Interviewer: The target is a response regulator receiver protein from Pseudomonadota.

Target sequence: MTEPTIARRLERRLILMTRDPGMIRAVEALVEPPWQIVTTTDLDALGAWNELLLYRFLLLDLDEVEAFDPLDVIRILRMEYQINLPVFCFGGDEDIQDEMRLSRADRFFDREEMLARLPEFLRQYGW

Starting minibinder sequence: SEERLSIEEQAKLFLKFHPFGGFSLEEAAELFRRFAKKLPDPGSPLGFLIIENMIWNENFDRFRFRDQ

Predicted starting complex, target first:
Amino acid sequence: MTEPTIARRLERRLILMTRDPGMIRAVEALVEPPWQIVTTTDLDALGAWNELLLYRFLLLDLDEVEAFDPLDVIRILRMEYQINLPVFCFGGDEDIQDEMRLSRADRFFDREEMLARLPEFLRQYGW
Amino acid sequence: SEERLSIEEQAKLFLKFHPFGGFSLEEAAELFRRFAKKLPDPGSPLGFLIIENMIWNENFDRFRFRDQ
Repeated sequence: MTEPTIARRLERRLILMTRDPGMIRAVEALVEPPWQIVTTTDLDALGAWNELLLYRFLLLDLDEVEAFDPLDVIRILRMEYQINLPVFCFGGDEDIQDEMRLSRADRFFDREEMLARLPEFLRQYGW
Repeated sequence: SEERLSIEEQAKLFLKFHPFGGFSLEEAAELFRRFAKKLPDPGSPLGFLIIENMIWNENFDRFRFRDQ
């Protein structure tokens, strides 16, 4: 098991959880080195809980309920692992957004707004 | 060894990562001292990350991302 390091915490990595190829391409177009995008539909593919501590933020698709349950994702992060990974949600209807809010997701956007705001997040979390 | 952090170093790093919380250096250091007692290896990099999240859980309202 590889121990996390402060140097690894300083690596600029974000998680994108979606299957939407248009959204994937749009995010890739906005994200420049040294930032890295890890795209997945399965939180477990990112490693154990101590690996998840190393990421800077998560972009979470609320319309992608077939590939994963966004409520399970946020509940694993907040309730099971109790980690502070910022969760920025996009899409979904008002009902799923309200449930995500109650489960401590951080921000909510439509797709166009998410892409417009992403450069700000890259600056804010670019330390 | 070289990866190990003193309480003061941990507090300074924490303040760098979490400017929105408004923690003083003394406050952060006290939080790290308190939570370090709950871990077998608090000075390690993993120890820092675990304590960082323990502080977040206790102080959630101070860490919420705010729209500018």

Designer: The structures and binding effects here are model predictions, so experiments might show something different.

Interviewer: What does Glu52Gln do? In the binder's third helix, Glu52 forms a salt bridge with the target's Arg9.

Designer: It is predicted to diminish binding, and the variant has no reliable placement on the target. Glutamine is about the size of glutamate but neutral, which suggests that the negative charge matters opposite Arg9.

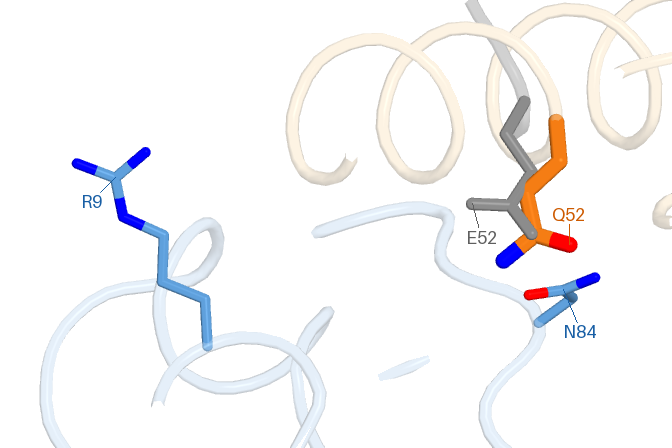
Glu52Gln is shown with the old side chain in gray, the new one in orange, and target residues Arg9 and Asn84 in blue. Throughout, dashed lines are the polar contacts of just the one model drawn; the text follows the consensus of the predictions, so the two can differ.

Interviewer: In the binder's first helix, Phe17 rests against the target's Arg9, Leu10 and Trp127. How does Phe17Gln fare?

Designer: That is a predicted loss, with the complex too uncertain to read contacts from. A polar amide is probably a poor partner for the nonpolar surfaces of leucine and tryptophan.

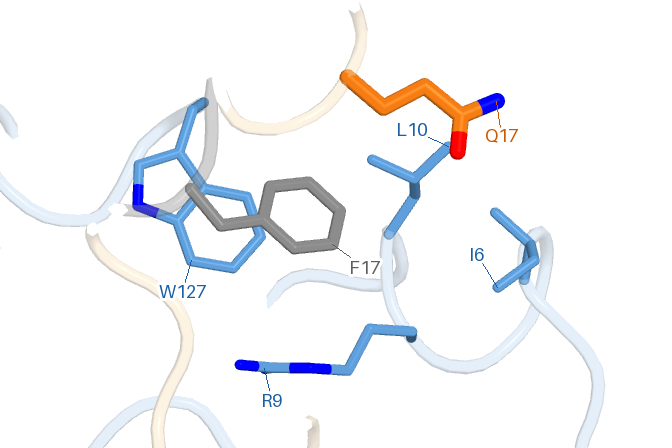
Phe17Gln is overlaid on the earlier pose beside target Ile6, Arg9, Leu10 and Trp127.

Interviewer: What about Glu52Lys, at the glutamate paired with the target's Arg9?

Designer: Binding is predicted to diminish, and no dependable bound arrangement emerges. Reversing the charge likely turns attraction to the arginine into repulsion.

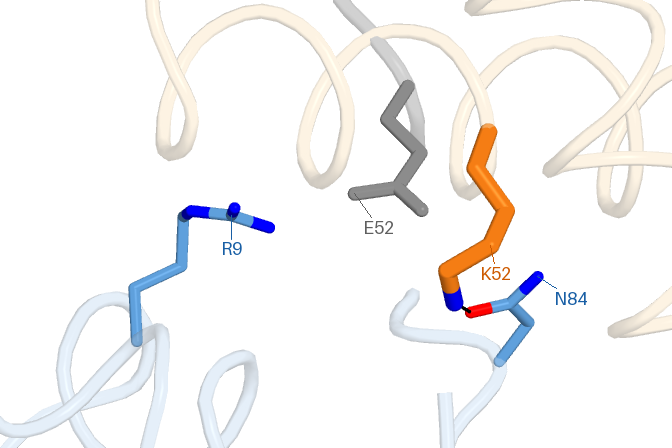
Glu52Lys appears with target Arg9 and Asn84.

Interviewer: Phe65, in a loop near the binder's end, lies against the target's Gln124. What happens with Phe65Lys?

Designer: Predicted binding is essentially unchanged, so the starting sequence remains the working design. Lys65 makes no lasting target contact, while binder Asp67 gains a hydrogen bond from its backbone to the target's Arg107. That bond may offset the lost packing, or the ring may contribute little in this setting.

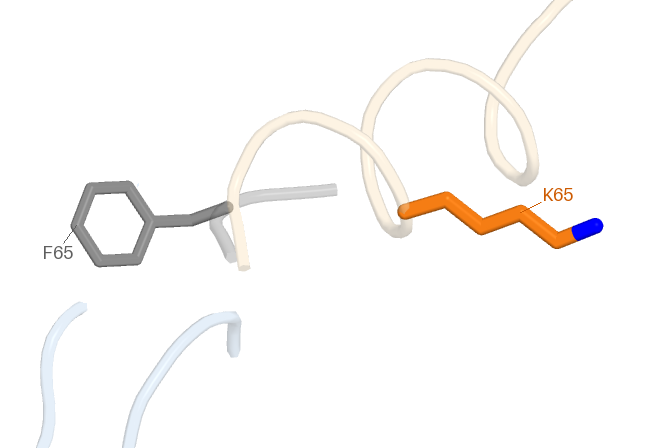
Phe65Lys is shown with the old binder overlaid on the new pose and no target residue near enough to draw.

Interviewer: The binder's loop residue Asp67 has a salt bridge to the target's Arg107. How does Asp67Asn compare?

Designer: It gives a predicted loss and leaves the binder's position uncertain. Asparagine keeps roughly the same shape without the charge, so the missing salt bridge is a plausible cause.

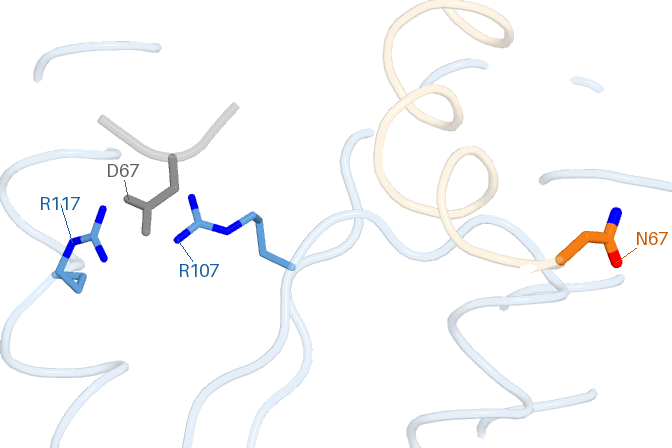
Asp67Asn is overlaid on the earlier pose near target Arg107 and Arg117.

Interviewer: And Asp67Phe, exchanging that partner of Arg107 for an aromatic ring?

Designer: This replacement is predicted to diminish binding. There is no trustworthy structure to inspect, but a bulky neutral ring cannot form a salt bridge, which may account for it.

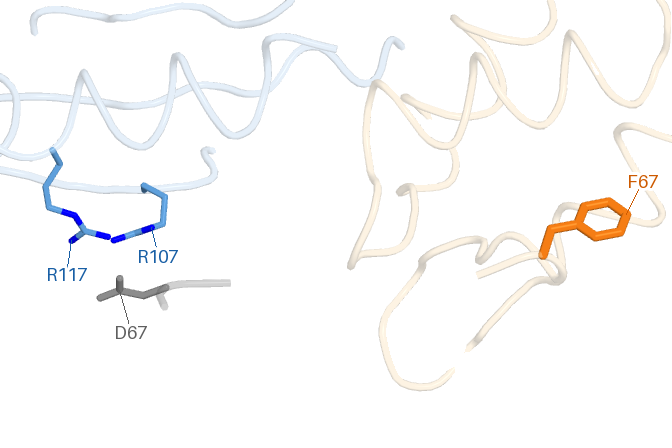
Asp67Phe is superimposed on the earlier pose with target Arg107 and Arg117.

Interviewer: What does Asp67Glu do to the same pairing with the target's Arg107?

Designer: The result is a predicted loss, with no settled binding geometry. Glutamate keeps the charge but is one carbon longer, so the site seems to depend on reach as well as charge.

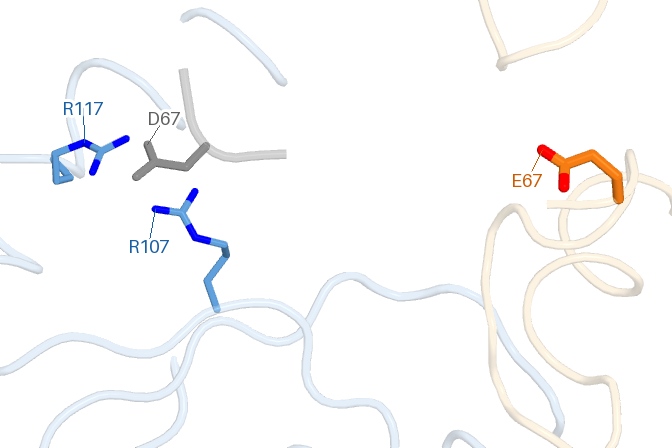
Asp67Glu is placed on the earlier pose beside target Arg107 and Arg117.

Interviewer: How about Asp67His, also opposite the target's Arg107?

Designer: That too is predicted to diminish binding, and its contacts cannot be assigned reliably. Histidine is larger and mostly neutral. Together, these replacements suggest a need for a short, negatively charged side chain.

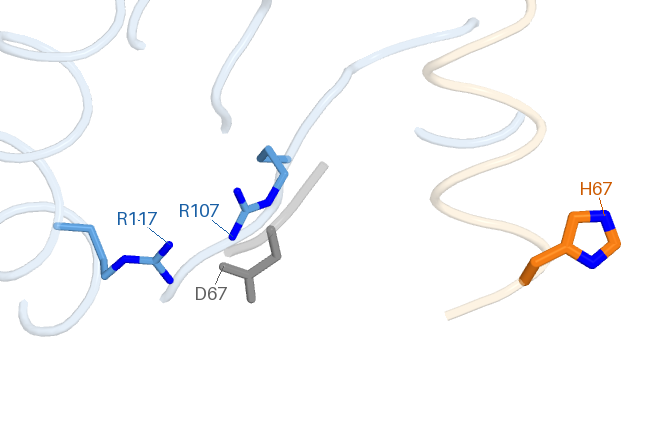
Asp67His is overlaid on the earlier pose next to target Arg107 and Arg117.

Interviewer: Phe60 sits in a binder loop and only grazes the target's Arg104. What comes of Phe60Gln?

Designer: A predicted loss, without a well-defined complex. So faint a contact does not explain the result. The ring might help support the binder's own shape.

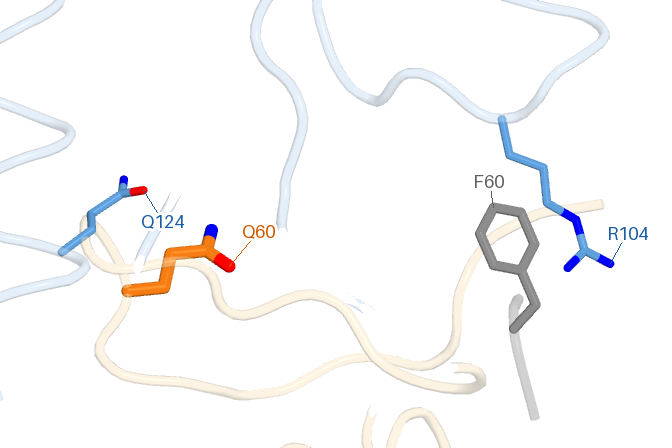
Phe60Gln is superimposed on the earlier pose with target Arg104 and Gln124.

Interviewer: Leu13, in the binder's first helix, nestles against the target's Ile6. What is the effect of Leu13Lys?

Designer: It is predicted to diminish binding, and where the variant sits is unclear. Putting a charged group against isoleucine probably costs it favorable interactions with water and offers little in return.

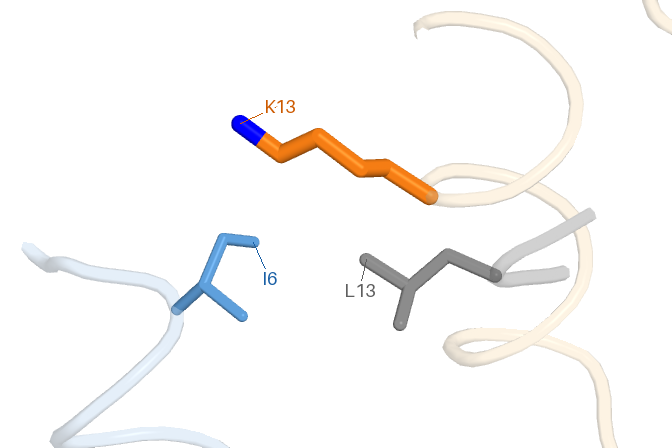
Leu13Lys is overlaid on the earlier pose beside target Ile6.

Interviewer: Pro45, in the binder's third helix, touches the target's Thr5 and Ile6. What about Pro45Lys?

Designer: This variant shows a predicted loss and cannot be placed with confidence. Proline offers a compact, rigid, nonpolar surface, which a long, charged lysine may be unable to reproduce.

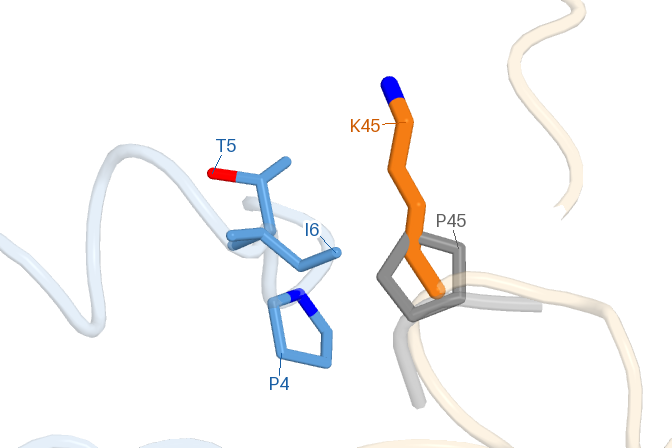
Pro45Lys appears with target Pro4, Thr5 and Ile6.

Interviewer: How does Leu13Met fare, at the leucine that meets the target's Ile6?

Designer: Predicted binding stays about level, and the working design keeps leucine. Met13 still lies against Ile6. Set beside the lysine result, this suggests that nonpolar character matters more here than exact shape.

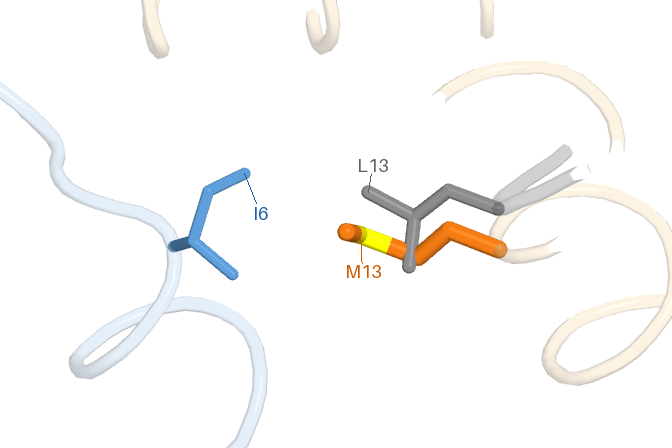
Leu13Met is shown beside target Ile6.

Interviewer: What happens with Phe60Glu, where the binder's ring lightly brushes the target's Arg104?

Designer: Binding is predicted to diminish, with no convincing bound structure. An acid near an arginine does not guarantee a useful salt bridge. Both polar replacements here remove the ring, which hints at a role that its target contacts do not reveal.

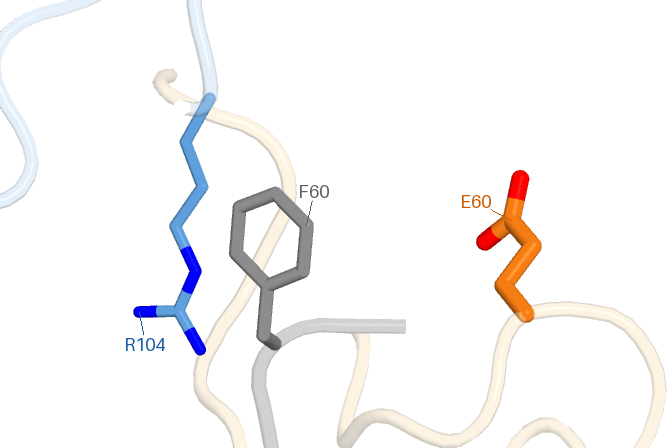
Phe60Glu is placed on the earlier pose near target Arg104.

Interviewer: Trp56, in the binder's third helix, leans on the target's Asn84. What does Trp56Lys do?

Designer: It brings a predicted gain and joins the working design. Lys56 still packs against Asn84 and adds hydrogen bonding with it, involving the backbone of each residue. The slimmer, flexible side chain may allow a better polar fit to this target loop, apparently enough to outweigh sitting near the positive charge of the target's Arg9.

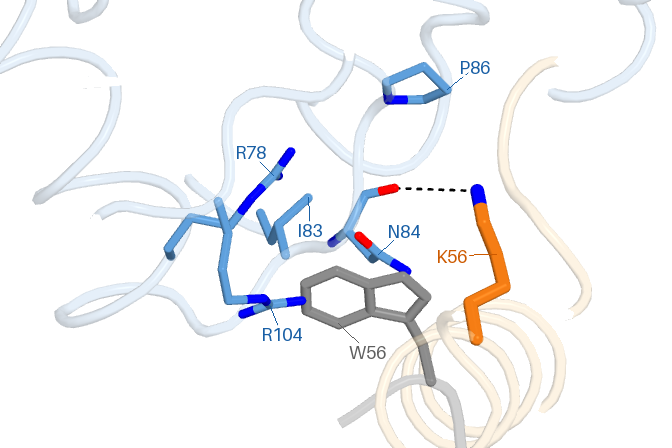
Trp56Lys appears among target Arg78, Ile83, Asn84, Pro86 and Arg104.

Interviewer: In that working design, binder Phe17 contacts the target's Arg9, Leu10 and Trp127, and its backbone hydrogen bonds to Trp127. How does Phe17Met compare?

Designer: It is predicted to boost binding and is carried forward with Lys56. Met17 keeps the backbone bond and the packing against Arg9 and Trp127, though the Leu10 contact drops out in this variant. The contacts alone do not explain the gain. Methionine is nonpolar, unlike glutamine, and may adapt to the patch more easily than a rigid ring.

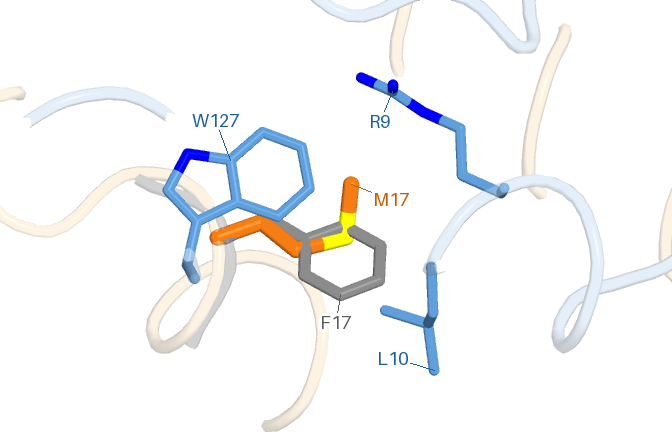
Phe17Met is shown with target Arg9, Leu10 and Trp127.

Interviewer: Binder Phe65 now lies against the target's Phe88, Arg107, Glu120, Phe121 and Gln124. What comes of Phe65Met?

Designer: A predicted loss, so phenylalanine stays. Met65 reaches Phe88, Arg107 and Phe121, but not Glu120 or Gln124. Binder Asp67 also loses a salt bridge to the target's Arg117, along with its proximity to the like-charged Glu120. The ring probably fills this site better and steadies the loop. Lysine was tolerated in the starting design, but there the ring touched only Gln124.

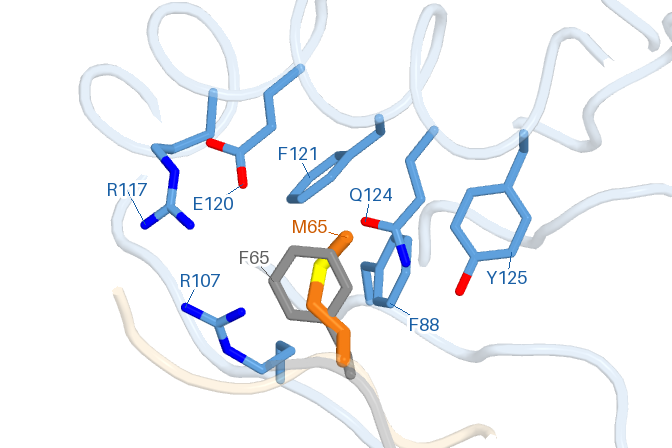
Phe65Met appears among target Phe88, Arg107, Arg117, Glu120, Phe121, Gln124 and Tyr125.

Interviewer: Gly21, in a binder loop, has no persistent contact with the target. What is the effect of Gly21Ser?

Designer: The replacement is predicted to boost binding and enters the working design. Ser21 makes no consistent contact either, but binder Phe65 gains packing against the target's Tyr125. The effect is presumably indirect: serine allows fewer backbone shapes than glycine and might alter how the binder sits.

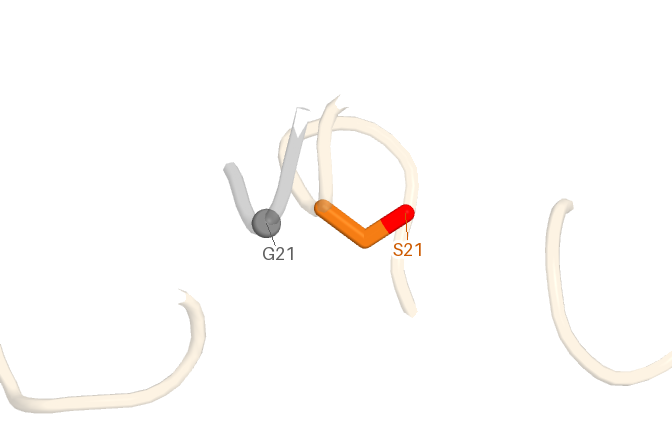
Gly21Ser is shown with no target residue close enough to draw.

Interviewer: Which design ranks highest overall?

Designer: The one carrying Phe17Met+Gly21Ser+Trp56Lys. It shows a large predicted gain over the start, and its interface is modelled with confidence.

Its sequence is: SEERLSIEEQAKLFLKMHPFSGFSLEEAAELFRRFAKKLPDPGSPLGFLIIENMIKNENFDRFRFRDQ

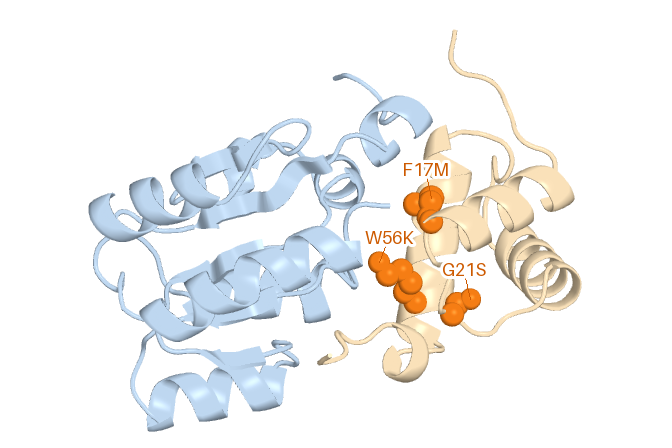
The whole final complex shows the target in pale blue and the binder in pale orange, with the side chains of Phe17Met+Gly21Ser+Trp56Lys as orange spheres.

Interviewer: What does this target want from a binder?

Designer: The predictions favor nonpolar cover for the beginning of the target chain. Binder position 13 takes leucine or methionine against Ile6, and binder Pro45 meets Thr5 and Ile6. Methionine is preferred at binder position 17, where in the final complex it touches Arg9, Leu10 and Trp127. The binder's Leu5, Leu46, Phe48, Leu49 and Ile50 add further packing, though no variant tests them.

The favored polar contacts are specific. Binder Glu52 pairs with target Arg9, and the short acid Asp67 pairs with target Arg107 and Arg117. The target loop from Gln82 to Asn84 takes hydrogen bonds from binder Asn53 and Asn57, with lysine preferred over tryptophan alongside them at position 56. Once binder position 65 is seated among the target's Phe88, Phe121 and Gln124, an aromatic ring is favored over methionine. Binder Ser21 and Phe60 are also preferred, despite little or no direct contact.

Interviewer: And what should a binder avoid?

Designer: The predictions disfavor neutralizing either of the acids at 52 and 67, reversing the charge at 52, or lengthening the acid at 67. They also argue against lysine at 13 or 45, glutamine at 17, and trading the ring at 60 for glutamine or glutamate.